# Fitting an antibody to the charged and greasy surface of HigA

This site on HigA, a bacterial antitoxin, posed a problem of mixed chemistry. Its helices placed acidic glutamates beside greasy methionine and phenylalanine side chains, while a neighbouring loop was rich in arginine and lysine. A binder had to cover the nonpolar surface without stranding those charges away from water or a partner.

The starting binder was an antibody Fv, and a script chose the swaps, building each candidate on the best design so far, called the reference. All structures and binding effects described here were predicted, not measured.

Target sequence: MKMKTRTRKPTSVGEMLNEEFLIPLKLTQKVFADHLGVDVKTINRLINGRTSVTATLALKIASALGTTPEFWMNLQIATDLWELQNTKIKLPGQISA

Starting Fv: VH: EVQLVESGGGLVQPGGSLRLSCAASGYTIDDSTMNWVRQAPGKGLEWVGMILVEYDYPRYNQKFKDRFTISVDKSKNTLYLQMNSLRAEDTAVYYCARTAEERFKKYFAYWGQGTLVTVSS VL: DIQMTQSPSSLSASVGDRVTITCRASKTISNNLAWYQQKPGKAPKLLIYSTSSLQSGVPSRFSGSGSGTDFTLTISSLQPEDFATYYCQQYYASPWTFGQGTKVEIK

This is the structural model for those sequences.
């Protein structure tokens, strides 16, 4: 499955979690972390963009918020690829048949 | 010119179903948050729900979650509201609306003209 | 759910009058407040967002103020085309909720 090429920065996992879920639901990071059974620092680092979402954390977030885990993992993929697209990373050529 | 045009409203019996459409033109809805808002005759406005179109992720006013489904067909640039188990209280004009350009701020900058749904015996 | 209570429910005023409509939230909504105008048979039209920011194309006689739980829409000099019903809306917490409306009638 091909990833979308974007003209603007995609919403990060942290932005989505905080701005579209926690704030509208009136959930603090601590209350949410306690519900998931994780350290509040784990949620804080995710929201601030300091860490990527793991598959385990995506499963927990999805269960709590009524999404699929793929929703969260796909946001991470999109963000990671966007950031690399905007760097000067040297890419190898395609291997010829 | 951004335009939103609702259709599919009409008369339906209690317990029935109806699907509303909102055709968007003048922009692609792919990067927008699209909403349904309703207004009962002579009454105020009530938010039904929205969809983060880019992520195909609907969110609902919990009052409607079990009976209403929001979806999008990006190829047709069209938003849908599937309404099931309709009640007399669902009689309203249904508007589609686009959230403003500012990401995460859920105020409604563009509105269609609405489609009337009447639920009556 | 955050309740939005408008007052008055209706008012009558003359052309040129200063008109004030209030909107109170049942909980703090910071500055996440919008105002809409609706004329009979028409869709709502956005006037103001973020409490005091005027939407493009809206006449400068409209202004908004307030914070927290108490908000005001002001029409500094009422014009004949301002006959309408006005709604406030919070977008701080889901579900997004509207006030019940204020009908402005021109004498």
């Amino acid at each position: 499955m091909k990833m979308k090429t974007r003209t603007r920065k995609p919403t990060s996992v942290g932005e989505m979690l905080n701005e579209e879920f926690l704030i509208p639901l009136k959930l603090t990071q601590k209350v949410f972390a306690d519900h998931l059974g994780v350290d509040v620092k784990t949620i804080n680092r995710l929201i601030n963009g300091r860490t990527s979402v793991t598959a385990t954390l995506a499963l927990k977030i999805a269960s709590a918020l009524g999404t699929t885990p793929e929703f969260w993992m796909n946001l991470q993929i999109a963000t990671d690829l966007w950031e690399l697209q905007n760097t000067k990373i040297k890419l190898p050529g395609q291997i010829s048949a | 010119e951004v335009q939103l045009v609702e259709s599919g409203g009409g008369l339906v019996q209690p317990g029935g179903s109806l699907r509303l459409s909102c055709a968007a033109s003048g922009y692609t809805i792919d990067d927008s948050t699209m909403n349904w808002v309703r207004q009962a005759p002579g009454k105020g406005l009530e938010w039904v729900g929205m969809i983060l179109v880019e992520y195909d992720y609907p969110r609902y006013n919990q009052k409607f979650k079990d009976r209403f489904t929001i979806s999008v067909d990006k190829s047709k640039n069209t938003l849908y509201l599937q309404m099931n188990s309709l009640r007399a209280e669902d009689t309203a004009v249904y508007y589609c609306a686009r959230t403003a350009e500012e990401r995460f701020k859920k105020y409604f900058a563009y509105w269609g003209q609405g489609t009337l749904v009447t639920v009556s015996s | 759910d955050i309740q939005m209570t408008q007052s008055p429910s209706s008012l009558s005023a003359s052309v040129g009058d200063r008109v004030t409509i209030t909107c109170r939230a049942s909980k703090t909504i910071s500055n996440n407040l919008a105002w809409y105008q609706q004329k009979p048979g028409k869709a709502p039209k956005l006037l103001i967002y973020s409490t005091s920011s005027l939407q493009s194309g809206v006449p400068s006689r409209f202004s908004g103020s307030g914070s927290g739980t108490d908000f005001t829409l002001t029409i500094s000099s009422l014009q004949p085309e301002d006959f309408a019903t006005y709604y406030c809306q919070q977008y701080y917490a889901s579900p997004w909720t509207f006030g019940q409306g204020t009908k402005v009638e021109i004498k």

The prefixes H: and L: mark the binder's heavy and light chains, and unprefixed residues belong to HigA. Numbering runs sequentially along each chain and follows no antibody scheme.

## L:Y92L

The binder bearing L:Y92L was predicted to stick to HigA better than the starting design. In CDR-L3, the tyrosine had only grazed I23 and P24, and the leucine did the same. A smaller aliphatic side chain may have suited this nonpolar edge, though the contacts did not explain the gain. This candidate became the reference.

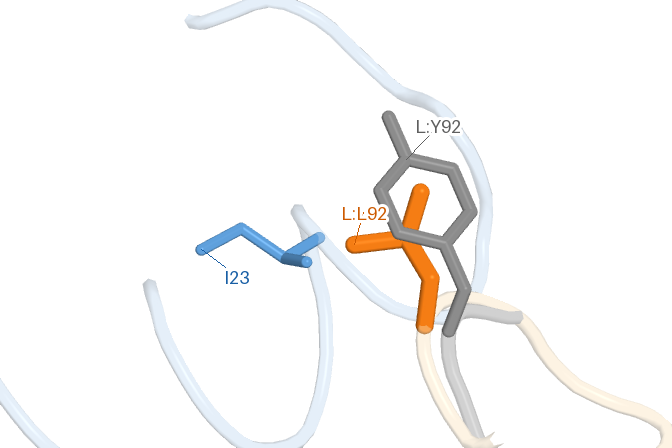
L:Y92L beside I23, with the old side chain in gray, the new one in orange and the target in blue. The close-ups each come from a single predicted structure, whose polar contacts are dashed; the description keeps to bonds found in a majority of the models.

## H:L52M

Once H:L52M was introduced, the modelled interaction persisted at about the same strength. Leucine and methionine both rested against M16 and E20 from CDR-H2, suggesting that either could supply the nonpolar bulk. Nearby, H:R59 gained a salt bridge with E20 without a clear benefit. The reference kept its leucine.

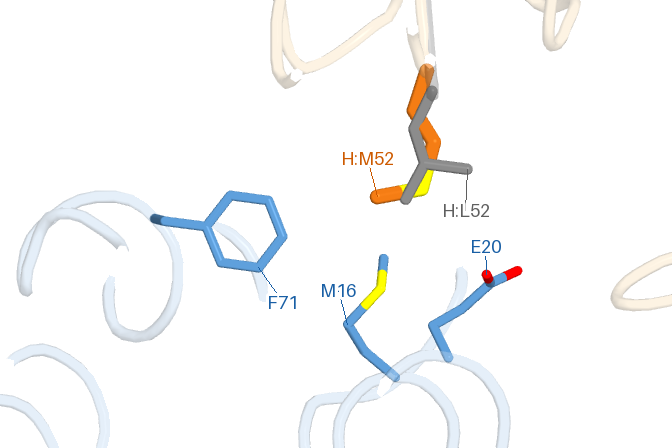
H:L52M with target residues M16, E20 and F71.

## H:E101P, H:K106R, L:L92Y and L:W96L

Benchmarked against the reference, the candidate with H:E101P, H:K106R, L:L92Y and L:W96L ranked lower for predicted binding. In CDR-H3, H:P101 made a backbone hydrogen bond to R8, which the glutamate had only brushed. H:R106 preserved the salt bridge with E20 and added a hydrogen bond to the E19 backbone.

On the light chain, L:Y92 settled against I23, but L:L96 lost the tryptophan's contact with P24. The new hydrogen bonds evidently did not offset the costs of this combination, which was dropped.

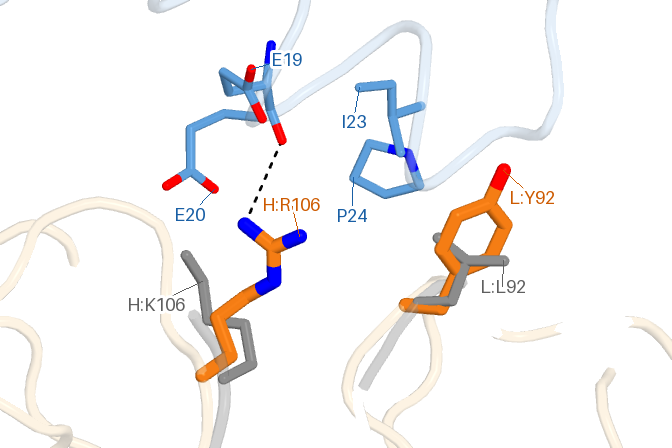
H:K106R and L:L92Y with E19, E20, I23 and P24.

## H:Y57S, H:F104W, L:L92I and L:S94T

The computed binding verdict on H:Y57S, H:F104W, L:L92I and L:S94T was far worse, and the reference stood. H:Y57 had covered F21, T67 and F71, while H:F104 had lain across T11, E15, E19 and E20. Serine may have left the first patch bare, and tryptophan may have crowded the second. The light-chain swaps near P24 were chemically milder, but without a reliable bound structure no cause could be singled out.

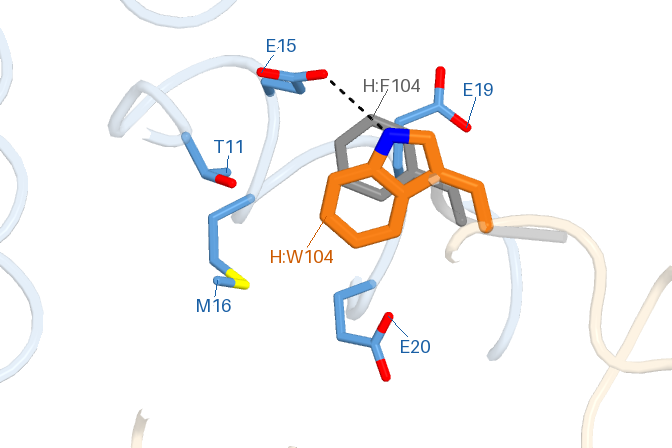
H:F104W with T11, E15, M16, E19 and E20.

## H:L52G, H:Y55K, H:R59K and L:L92K

Predicted affinity decreased sharply with H:L52G, H:Y55K, H:R59K and L:L92K, and none was kept. In the reference, H:L52 and H:Y55 shared M16, the tyrosine also reached F71 and L75, and H:R59 hydrogen-bonded to the E20 backbone. The candidate could not be placed on HigA with confidence. Plausibly, glycine removed useful packing, while the lysines at H:55 and L:92 brought charge to greasy surfaces.

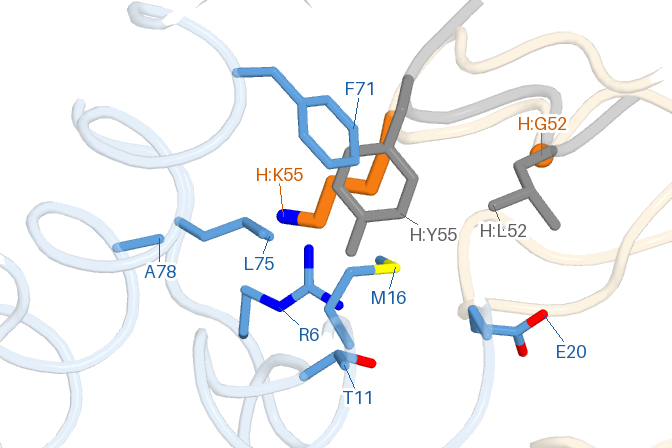
H:Y55K and H:L52G amid target residues including M16, E20, F71 and L75.

## L:S94F

On this prediction, L:S94F made binding little different. Like the serine, phenylalanine leaned on P24 and formed a backbone-to-backbone hydrogen bond with it. That bond needed no particular side chain, which may explain the tolerance for so large a swap. H:R59 picked up contact with F21, and L:A93 with P24, but the reference was unchanged.

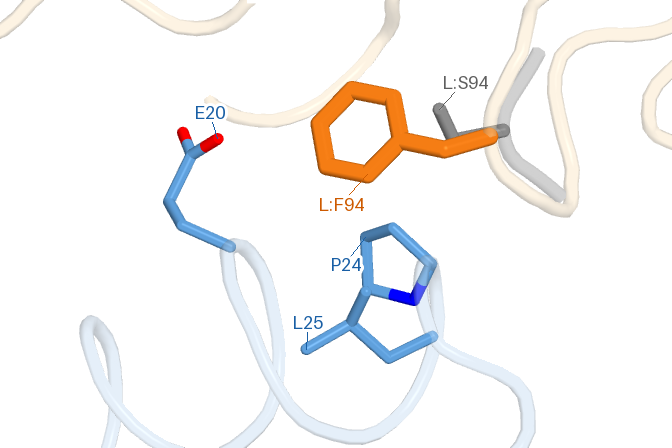
L:S94F with E20, P24 and L25.

## H:E101Q

The binder bearing H:E101Q was expected to hold HigA about as well as the reference. Glutamate had only skimmed R8, and so did its neutral counterpart glutamine. With no salt bridge to lose, removing the charge apparently cost little. The swap was not adopted.

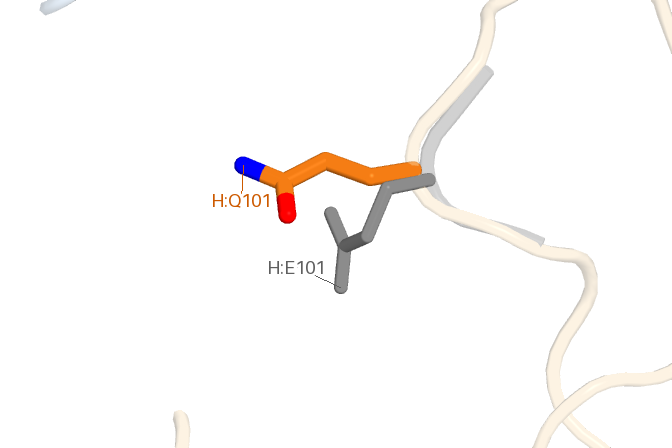
H:E101Q, with no target residue close enough to draw.

## H:D31P, H:Y55T, H:F104L and L:S94L

Once H:D31P, H:Y55T, H:F104L and L:S94L were introduced, the modelled interaction weakened greatly, and the set was discarded. No dependable pose emerged. H:D31 in CDR-H1 had made no lasting contact, and L:94 had already accepted a bulky residue beside P24. Suspicion therefore fell on the loss of the aromatic rings, H:Y55 over M16, F71 and L75 and H:F104 over T11 and the glutamates, although neither swap was isolated.

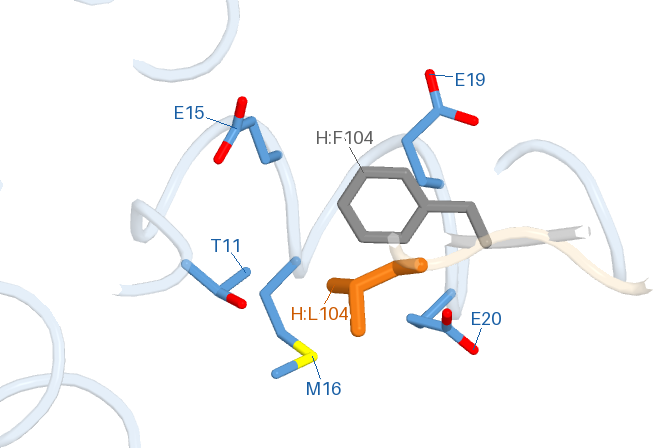
H:F104L with T11, E15, M16, E19 and E20.

## H:M50S, H:L52I, H:Y55F and H:R103L

Compared with the reference, the combination of H:M50S, H:L52I, H:Y55F and H:R103L ranked lower for computed binding and was set aside. H:I52 and H:F55 preserved their predecessors' packing, while H:S50 gave up only a faint touch on E20.

The larger contact change was at H:103. Arginine had hydrogen-bonded to T11 and the K9 backbone despite lying near the positive R8. Leucine removed that repulsion along with the bonds, which may have been a poor trade.

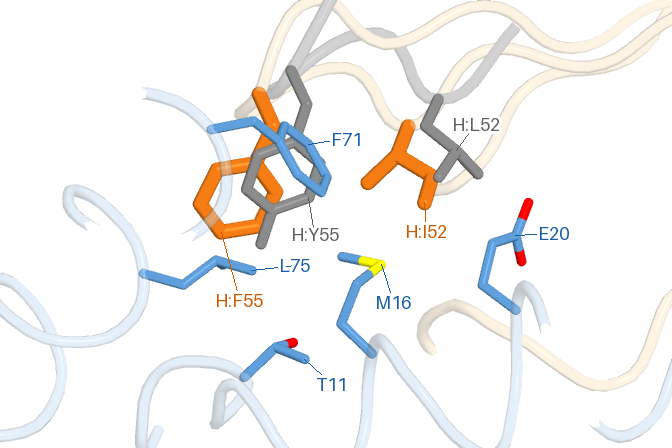
H:Y55F and H:L52I with T11, M16, E20, F71 and L75.

## H:P58S

For H:P58S, the predicted binding verdict was an improvement. Neither proline nor serine made steady contact with HigA, so the contacts offered no explanation. The position lay between H:Y57 and H:R59, and freeing the backbone from proline's ring may have helped those interface residues settle. The swap joined L:Y92L in the reference.

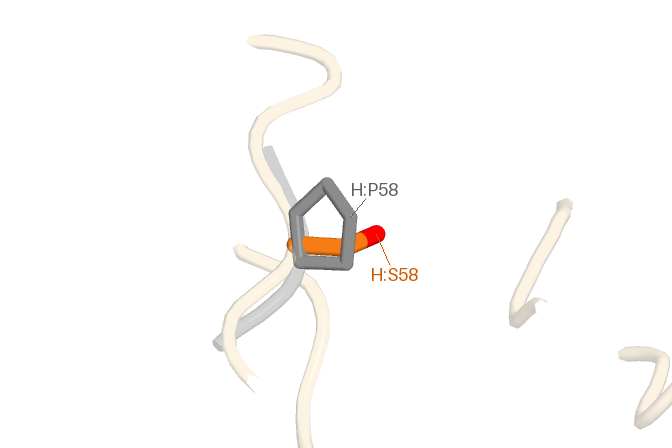
H:P58S, with no target residue near enough to show.

## H:L52Y, H:Y55F, H:F104Y and L:L92M

Expected affinity fell steeply with H:L52Y, H:Y55F, H:F104Y and L:L92M, leaving the reference in place. There was no trustworthy complex to inspect. H:F55 had previously retained its contacts, and L:92 was peripheral. The new tyrosines seemed likelier causes: H:Y52 could have crowded the leucine's spot against M16 and E20, and H:Y104 added a hydroxyl where phenylalanine had already fitted closely.

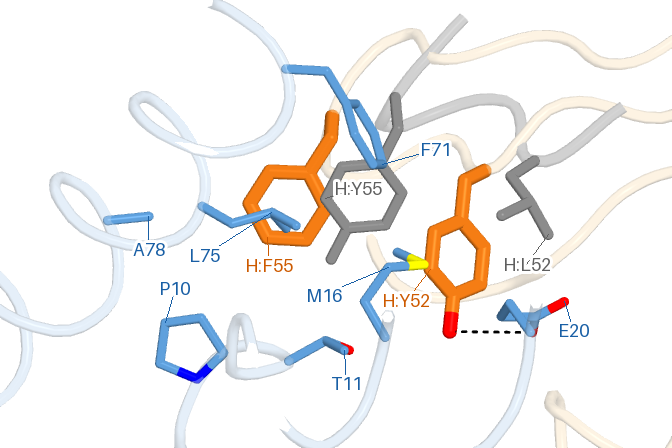
H:Y55F and H:L52Y amid target residues including T11, M16, E20, F71 and L75.

## H:A100G

According to the prediction, H:A100G made binding stronger. This CDR-H3 position had no persistent target contact before or after, so any benefit was presumably indirect. Glycine allows backbone angles that alanine disfavors, and it may have eased the loop carrying H:R103, H:F104 and H:K106 into place. The candidate became the reference.

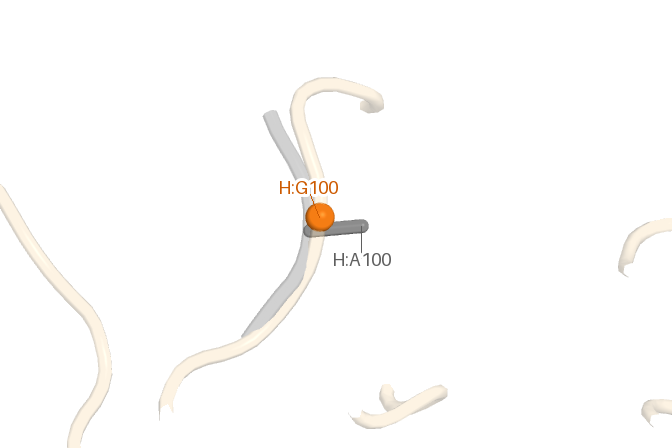
H:A100G, with no target residue within drawing range.

## H:L52D, H:E54L, H:F104S and L:W96D

The binder bearing H:L52D, H:E54L, H:F104S and L:W96D was predicted to stick far worse than the reference and was not kept. Its placement was uncertain, leaving only the old contacts as a guide. Leucine could not replace the salt bridge from H:E54 to R6, and serine lacked the broad face of H:F104. The aspartates put negative charge where H:L52 had met M16 and the acidic E20, and where L:W96 had met P24. Any of these could have hurt.

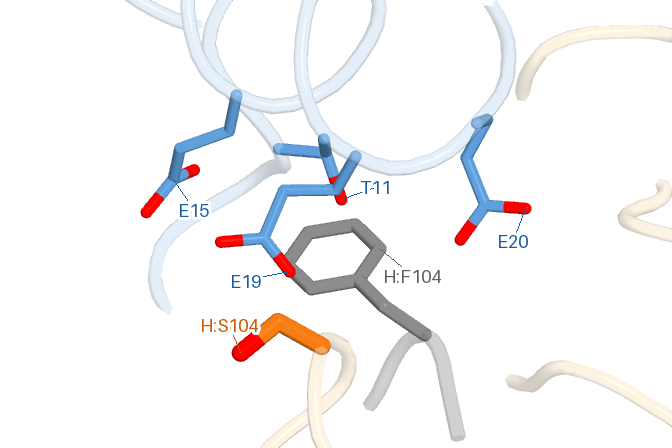
H:F104S with T11, E15, E19 and E20.

## H:V53P, H:K106R, L:L92Y and L:W96L

With H:V53P, H:K106R, L:L92Y and L:W96L introduced, the computed interaction weakened severely, and the reference stayed. H:R106 still paired with E20, L:Y92 only grazed K26, and L:L96 lost P24. The pose shifted, separating H:L52 from E20, H:Y57 from T67 and L:A93 from K26, although contacts formed with R6, R8 and T11.

Neither residue at H:53 steadily touched HigA. Because the other swaps had appeared together in a milder loss, proline may have distorted CDR-H2, though the backgrounds differed.

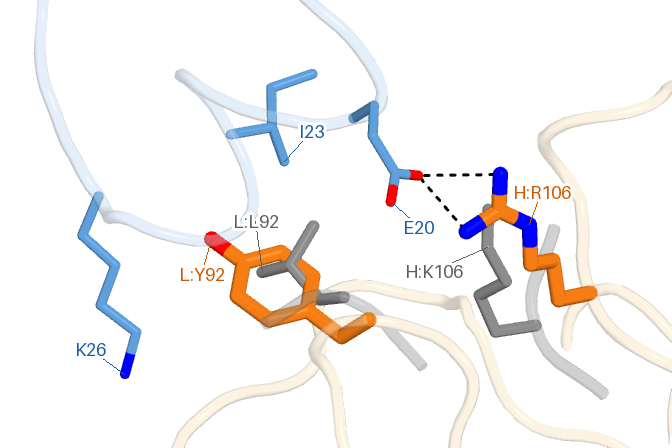
H:K106R and L:L92Y with E20, I23 and K26.

## H:L52M, H:E101P, L:A93P and L:W96L

Set against the reference, the candidate with H:L52M, H:E101P, L:A93P and L:W96L ranked higher for predicted binding. H:M52 held M16 but left E20. H:P101 made a backbone hydrogen bond to R8, where the glutamate had lacked steady contact. Along the same target loop, H:D31 gained a hydrogen bond to T7, and H:Y55 nestled against T11 and bonded to its backbone.

There were losses too. L:P93 left K26 and only brushed P24, L:L96 lost P24, and the backbone bond from L:S94 disappeared. H:Y55 also let go of F71, and H:Y57 of T67. A better grip on the basic loop may have outweighed all this, but no single swap could claim the credit. All four were carried forward.

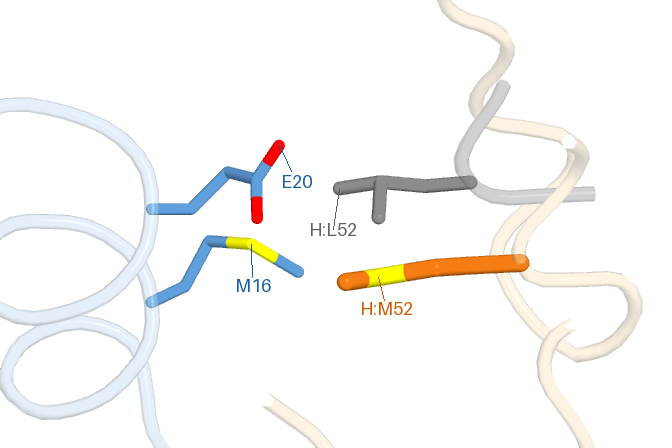
H:L52M with M16 and E20.

## H:K106R

The modelled binding verdict on H:K106R was essentially steady. Arginine formed a salt bridge with E20 just as lysine had, suggesting that the positive charge mattered more than its shape. H:Y55 and H:R103 gained hydrogen bonds to T11, while H:R103 lost its packing there. The reference kept lysine.

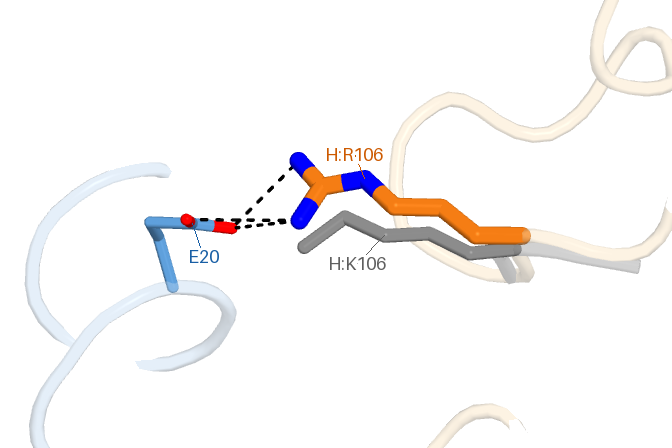
H:K106R beside E20.

## The design with the retained swaps

The best design carried H:L52M, H:P58S, H:A100G, H:E101P, L:Y92L, L:A93P and L:W96L. Its predicted binding was far better than that of the start, and its interface was modelled with confidence.

Final Fv: VH: EVQLVESGGGLVQPGGSLRLSCAASGYTIDDSTMNWVRQAPGKGLEWVGMIMVEYDYSRYNQKFKDRFTISVDKSKNTLYLQMNSLRAEDTAVYYCARTGPERFKKYFAYWGQGTLVTVSS VL: DIQMTQSPSSLSASVGDRVTITCRASKTISNNLAWYQQKPGKAPKLLIYSTSSLQSGVPSRFSGSGSGTDFTLTISSLQPEDFATYYCQQYLPSPLTFGQGTKVEIK

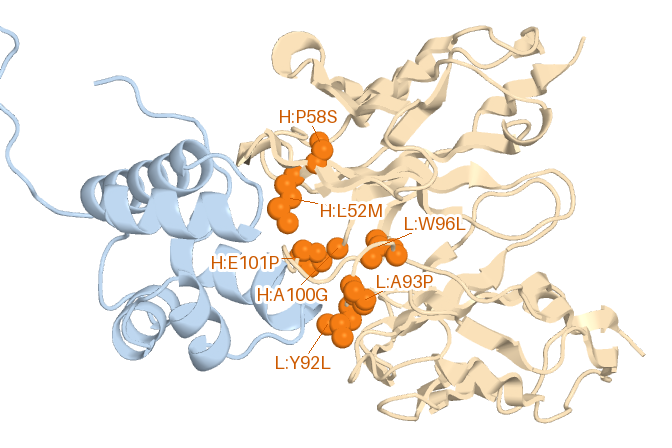
The whole final complex, with HigA in pale blue, the binder in pale orange and side chains that differ from the start as orange spheres.

## What HigA wanted from a binder

The predictions favored a nonpolar centre supplied by the heavy chain. In the final model, H:Y55 covered T11, M16 and L75, H:Y57 met E20, F21 and F71, and H:F104 spanned T11, M16 and the helical glutamates. Leucine or methionine served at H:52 against M16.

Around that centre, the favored designs offered polar partners. E20 paired with H:R59 and with lysine or arginine at H:106. The basic loop took acidic side chains, H:E54 for R6 and H:D31 for R8, plus hydrogen bonds involving H:R103 and the H:P101 backbone. Away from direct contact, serine at H:58 and glycine at H:100 each helped. At the light-chain edge, leucine was preferred to tyrosine at L:92, L:94 tolerated bulk, and L:W96 was dispensable in one combination.

The predictions argued against stripping the central aromatic rings or putting charge on the greasy patch. Every candidate that altered H:F104 fared far worse, even with another aromatic residue there. Those swaps always came with others, so the warning applied most firmly to changing several interface residues at once.